# Shaping a minibinder against an LPD11 domain

The target was a bacterial LPD11 domain-containing protein, or possibly one domain of it. The site was mostly helical, with aromatic and other hydrophobic side chains set among charged ones and bordered by loops.

Target sequence: MLTKKQNIELGRFALDIESHDEQFKYMLLNRLQTDCKYYLGYGNGNERRLWGETVEMHIEYMYIIYDSLKIKPEWLTEQQIKVYSDLMLQIKNDKNF

Starting minibinder, 93 residues: SDEADAEIERFIKSIRKMRAHDLKKGRARQQYDAFMKFANSKQYKKWLEAKFTPEQVARTQAEMEQVGEEMKADVERLEAEGGGDEYDEEAAQ

In silico complex, binder last:
Amino acid sequence: MLTKKQNIELGRFALDIESHDEQFKYMLLNRLQTDCKYYLGYGNGNERRLWGETVEMHIEYMYIIYDSLKIKPEWLTEQQIKVYSDLMLQIKNDKNF
Amino acid sequence: SDEADAEIERFIKSIRKMRAHDLKKGRARQQYDAFMKFANSKQYKKWLEAKFTPEQVARTQAEMEQVGEEMKADVERLEAEGGGDEYDEEAAQ
Repeated sequence: MLTKKQNIELGRFALDIESHDEQFKYMLLNRLQTDCKYYLGYGNGNERRLWGETVEMHIEYMYIIYDSLKIKPEWLTEQQIKVYSDLMLQIKNDKNF
Repeated sequence: SDEADAEIERFIKSIRKMRAHDLKKGRARQQYDAFMKFANSKQYKKWLEAKFTPEQVARTQAEMEQVGEEMKADVERLEAEGGGDEYDEEAAQ
């Protein structure tokens, strides 16, 4: 669940990202995916390493960038983002107990 | 002076802003590793060659190489100060 402050930040990000070239969006999305792989693997669910600073925000940034791309990357699908979200949230929820 | 040169300049400026943000958060290794992976990717290189002249491609590659050197220096500086990230680049690939 996102706070009001987090939702405001996401709205500002969505507006800001529309002003960037698509190649910058690919670069940032590549970085965000790389952080997901780290979190799920060797990083052992270390949320402080994520560009988005929390799992929830990190995933929302990925969706925003992905949805803003006219041509989707061959190396990342929307389904994969959902898989990252489900797995990362499960690890986070397990750690909180 | 043309739109392609302006696009390259804007692209590089955006990368440098991302660098500054990551440095403020102590994430120099993550930044460097992801940047180098992207900059060496076939997808990025094909886009660059398809959209720009050989001269613009060469200039952009030189700028990206310089940015990469700056990011590497950031990593070395932060690790020498003992405040380096615990980030494992192999896990991020």

All structures and outcomes here were computed rather than measured, and real binding may differ. Each candidate made several changes to the template, the best design so far, and those changes carried forward only if the candidate replaced it.

## The second helix and the loop before it

Carrying F38->I, Y87->W and A91->H, the first candidate was predicted to bind much more weakly than the start. Binder F38 had rested against target Y26 and M27, while the other two positions only grazed the target. No reliable complex emerged, perhaps because branched isoleucine could not stand in for a flat ring.

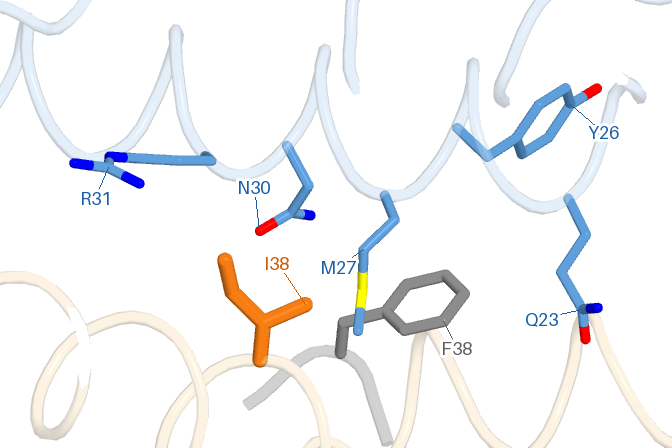
F38->I near target Q23, Y26 and M27, with the old side chain gray, the new one orange and target residues blue. The close-ups each come from a single predicted structure, whose polar contacts are dashed; some don't hold up in repeat predictions, and the text doesn't count them.

R27->L, F38->Y and A91->W made predicted binding stronger, and this candidate became the template. Binder Y38 kept the contact with target M27 and added a hydrogen bond to target Q23, as a ring with a hydroxyl can. Binder L27 packed against target R49, shedding a positive charge near target R31 but also contacts with target L50 and W51. The larger binder W91 reached target N44 and N46. Any of these could have helped.

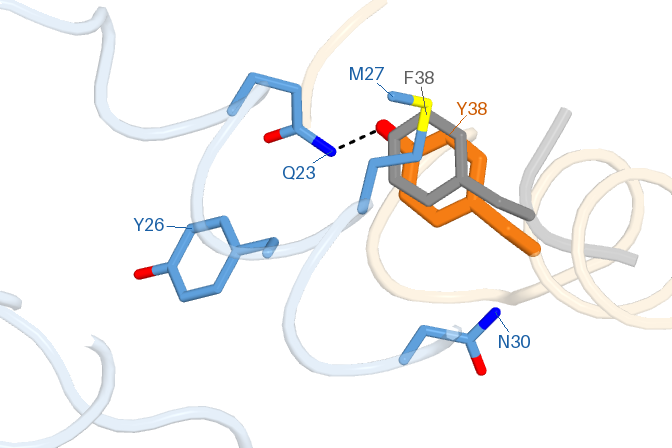
F38->Y beside target Q23, Y26, M27 and N30.

By the model's reckoning, the candidate with S14->L, Q30->E and E89->A bound more strongly, so it took over as template. Binder L14 offered more hydrophobic surface than serine, touching target H20 as well as F24. Binder Q30 had hydrogen-bonded to target D35 and R49, whereas E30 formed a salt bridge with that arginine. Both looked useful, while binder position 89 had no lasting contact either way.

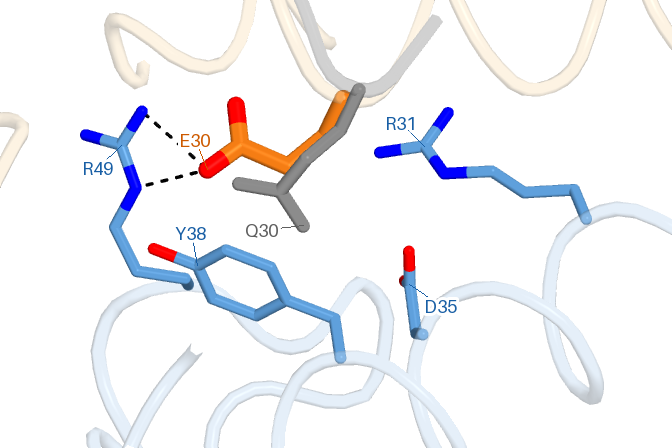
Q30->E among target R31, D35, Y38 and R49.

I15->T, L27->E and E86->Q amounted to a large predicted loss for binding, with no dependable placement on the target. Binder I15 had leaned on target M27 and binder L27 on target R49, while binder E86 had no steady partner. Making those hydrophobic contacts polar may have been the cost.

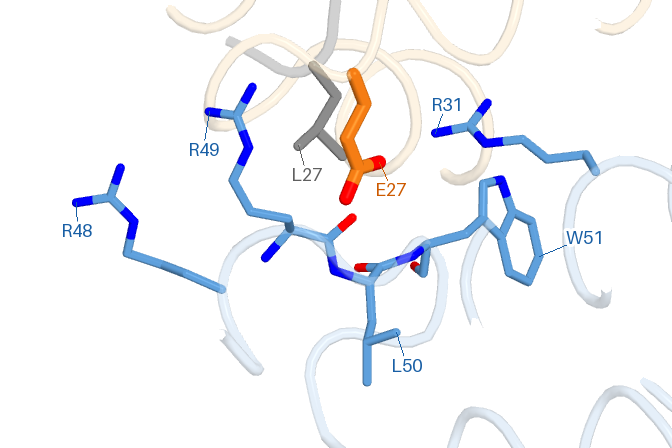
L27->E near target R31, R49 and W51, with the variant laid onto the template's pose.

## The flanks of the interface

With E9->D, A20->E and W91->A in place, predicted binding was about the same, and the template stayed. Binder positions 9 and 20 made no steady contact before or after, and W91 had none in this template. Binder A91 settled against target Y42, and binder Y87 against target Y38. The tryptophan seemed dispensable here.

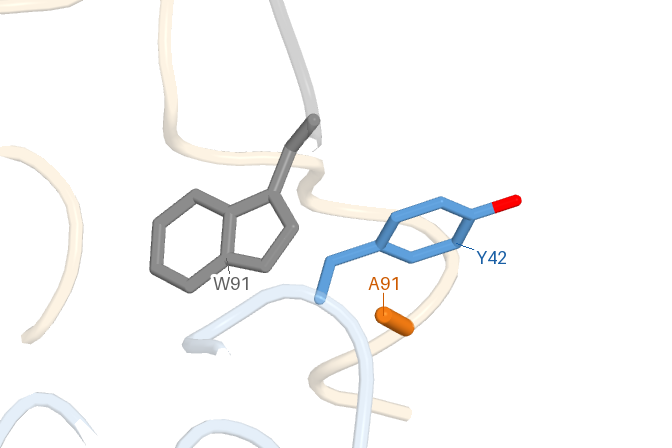
W91->A beside target Y42, with the old binder laid onto the new pose.

The predicted effect of I15->L, K25->H and Q43->V was sharply reduced binding. Binder L15 still met target M27, but H25 lost lysine's salt bridge to target E53, as might happen with a shorter, mostly neutral side chain. Binder V43 kept the packing on target Y26 but could not make glutamine's hydrogen bond to target Q23. Binder E30 also stopped packing against target R49.

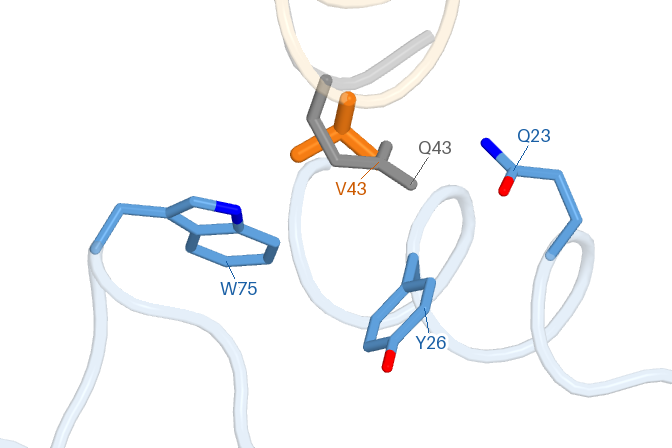
Q43->V near target Q23, Y26 and W75.

Carrying E7->M, K37->T and Y38->F, the binder was expected to be much weaker. Binder M7 removed a negative charge near target D21, and T37 a positive one near target K37, which might have eased repulsion. However, T37 lost the hydrogen bond to target N30. Binder F38 packed against target Y26, M27 and N30, but lacked the hydroxyl that had bonded to target Q23. The lost hydrogen bonds may have mattered more than the charges.

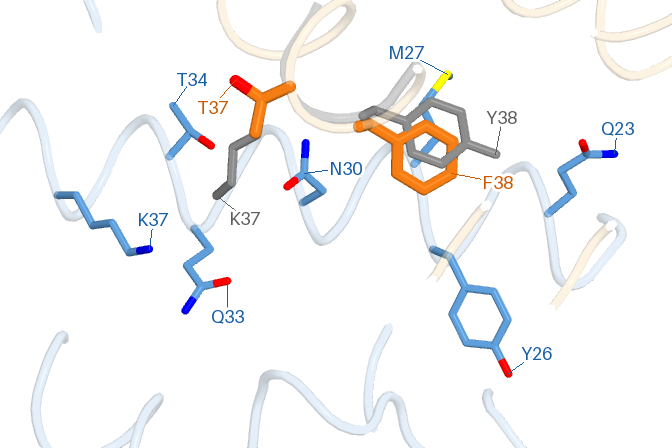
Y38->F and K37->T near target Q23, M27, N30 and K37.

## Along the first helix

R10->I, L14->F and Y87->W made modelled binding far weaker. Binder I10 gave up arginine's salt bridge with target D21, a plausible cause. Binder F14 touched target H20 and F24 just as leucine had, so its extra bulk found no new partner. Binder position 87 had no steady contact with either ring.

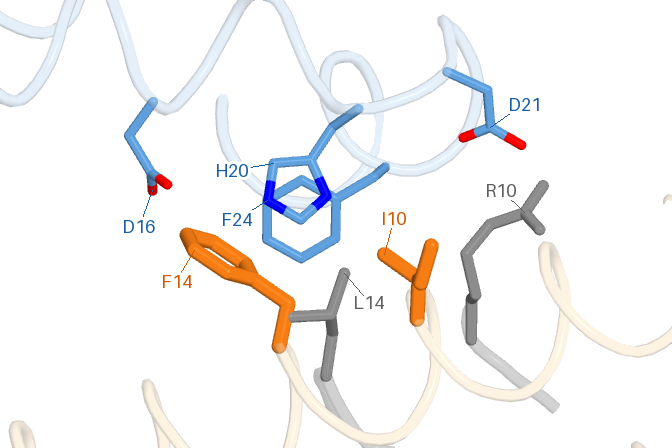
L14->F and R10->I beside target D16, H20, D21 and F24.

In the model, the candidate with F11->Y, G26->D and E90->A was a far weaker binder and found no trustworthy pose. Binder F11 had nestled against target Q23, F24 and M27, where a more polar ring may fit poorly. Binder G26 had only brushed target R49, though replacing glycine can strain a loop. Binder E90 had no regular partner.

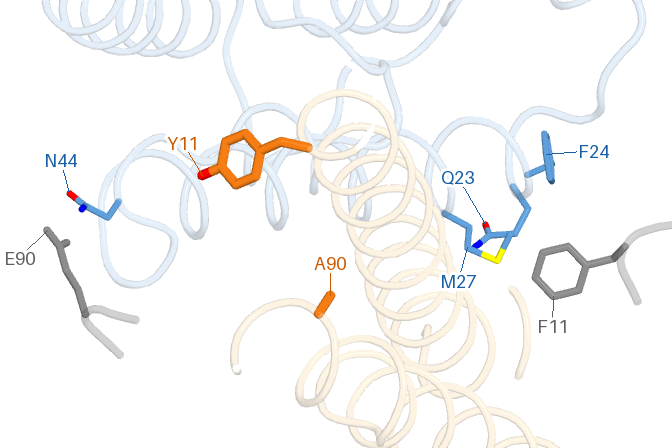
F11->Y and E90->A with target Q23, F24, M27 and N44, the variant laid onto the template's pose.

D22->E, Y38->F and D85->W came out as a heavy predicted loss, with no convincing complex. Binder D22 and D85 had formed salt bridges with target R31 and R48, respectively. The changes lengthened the first acid, removed the second and again took away the hydroxyl facing target Q23, so the blame could not be divided.

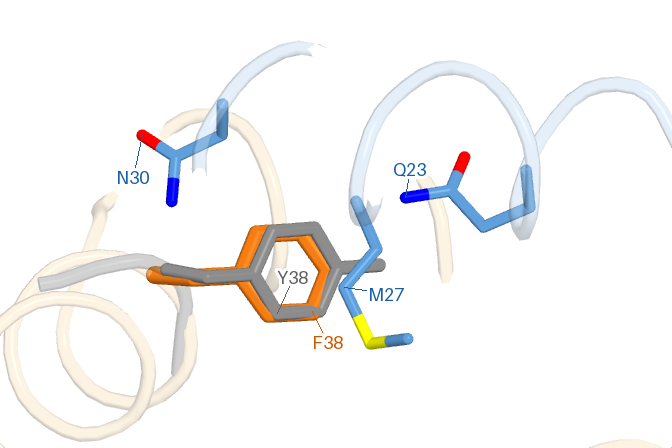
Y38->F near target Q23, M27 and N30, with the variant laid onto the template's pose.

With D22->L, Y38->F and Y44->F, expected binding fell far below the template's, and the pose was again uncertain. Leucine had no charge to continue binder D22's pairing with target R31. Binder Y38 lost its hydrogen-bonding group, as did Y44, which had scarcely reached target Q23. Stripping polar groups from these spots probably left target partners unsatisfied.

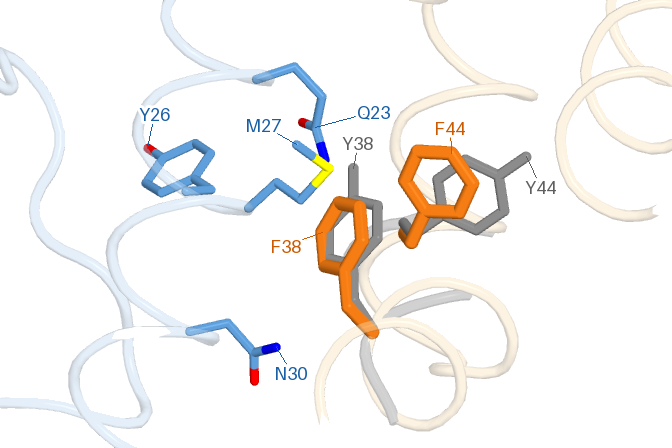
Y38->F and Y44->F near target Q23, Y26 and M27, with the variant laid onto the template's pose.

## The loop and the surrounding helices

The computed effect of R10->A, L27->Y and E90->M was a steep drop in binding, without a reliable pose. Alanine could not keep binder R10's salt bridge to target D21, and a rigid ring replaced binder L27 against target R49. Either could have hurt, whereas binder E90 had no steady contact to lose.

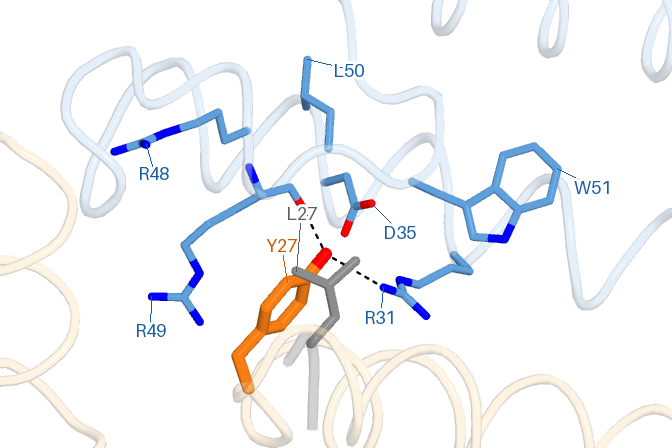
L27->Y near target R31, R49, L50 and W51.

Carrying H21->E, L27->R and F52->L, the candidate was predicted to bind more strongly, and it became the template. Binder positions 21 and 52 had no steady target contact before or after. The restored binder R27 packed on target R49 as leucine had, and it also bonded to the backbone of target L50 and formed a salt bridge with target E53. Those gains plausibly outweighed its closeness to positive target R31, although arginine had been removed in an earlier improvement. Binder Q43 also shifted its hydrogen bond from target Q23 to W75.

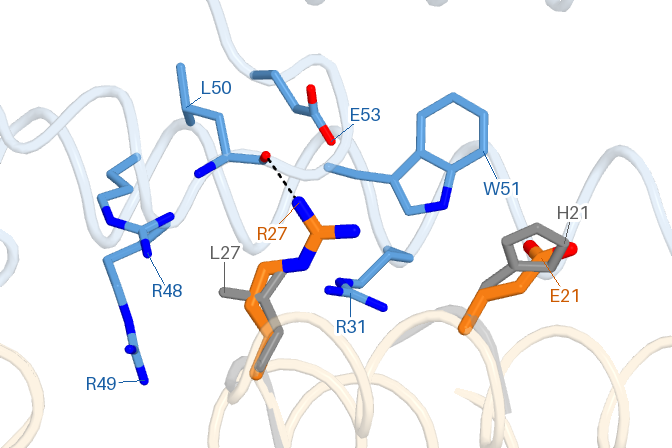
L27->R and H21->E with target R31, R49, L50 and E53.

Q31->E, Y38->H and E90->Q made predicted binding much weaker. Binder H38 still packed against target Q23 and M27 but lost the hydrogen bond to that glutamine, perhaps because histidine is shorter. Binder position 31 only skimmed target R31 either way, and position 90 lost a faint touch on target Y42. Elsewhere, binder Q43's bond to target W75 disappeared.

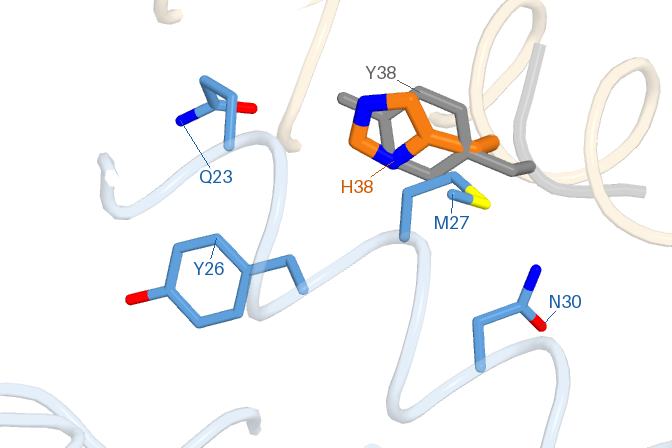
Y38->H beside target Q23, Y26, M27 and N30.

By the model's estimate, the candidate with F11->H, D22->E and K46->N bound far more weakly. Binder H11 kept target Q23 but lost phenylalanine's contacts with target F24 and M27, again suggesting that this spot disfavors polar rings. Binder E22 preserved the salt bridge with target R31, whereas neutral N46 dropped the one with target E74.

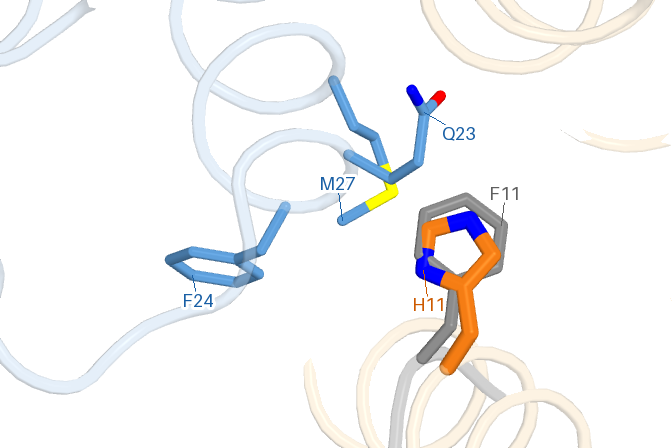
F11->H beside target Q23, F24 and M27.

R27->P, Q43->E and W91->A added up to a large predicted loss, leaving no credible pose. Proline could not supply binder R27's polar contacts, and it restricts the backbone. Binder Q43, which had met target Y26 and W75, became charged. Binder W91 had by now packed against target Y38 and R49, so alanine may have cost more than it did before.

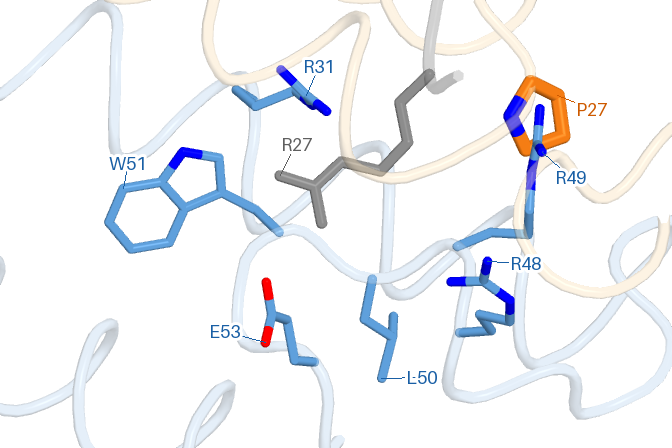
R27->P near target R31, R49, L50 and E53, with the variant laid onto the template's pose.

## What the target wants

The best design was the candidate that added H21->E, L27->R and F52->L. It had a confidently modelled interface and was predicted to bind far better than the start. It also carried S14->L, Q30->E, F38->Y, E89->A and A91->W, with position 27 back at its original arginine.

Final sequence: SDEADAEIERFIKLIRKMRAEDLKKGRAREQYDAFMKYANSKQYKKWLEAKLTPEQVARTQAEMEQVGEEMKADVERLEAEGGGDEYDAEWAQ

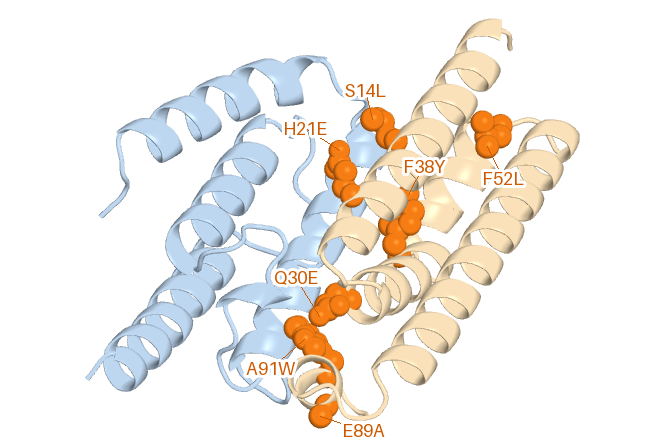
The final complex, with the target pale blue, the binder pale orange and side chains that differ from the start as orange spheres.

Because changes always came in groups, each preference is an inference. The predictions favored a hydrophobic face of binder F11, L14, I15 and M18 over target F24, M27 and L28. Beside it they favored tyrosine at binder position 38, which both packed on target M27 and hydrogen-bonded to target Q23.

Around that core, they favored complementary charges: binder R10 for target D21, binder D22 for target R31, binder K25 and R27 for target E53, binder E30 for target R49, and binder K46 for target E74. Binder K37 and Q43 added hydrogen bonds, while the contacts of the binder's tail varied from one model to the next.

The predictions argued against polar replacements at binder positions 11 and 15, against F, I or H at 38, and against E, Y or P at 27. They also discouraged giving up the salt bridges around the core, even to remove charge in favor of a hydrophobic side chain.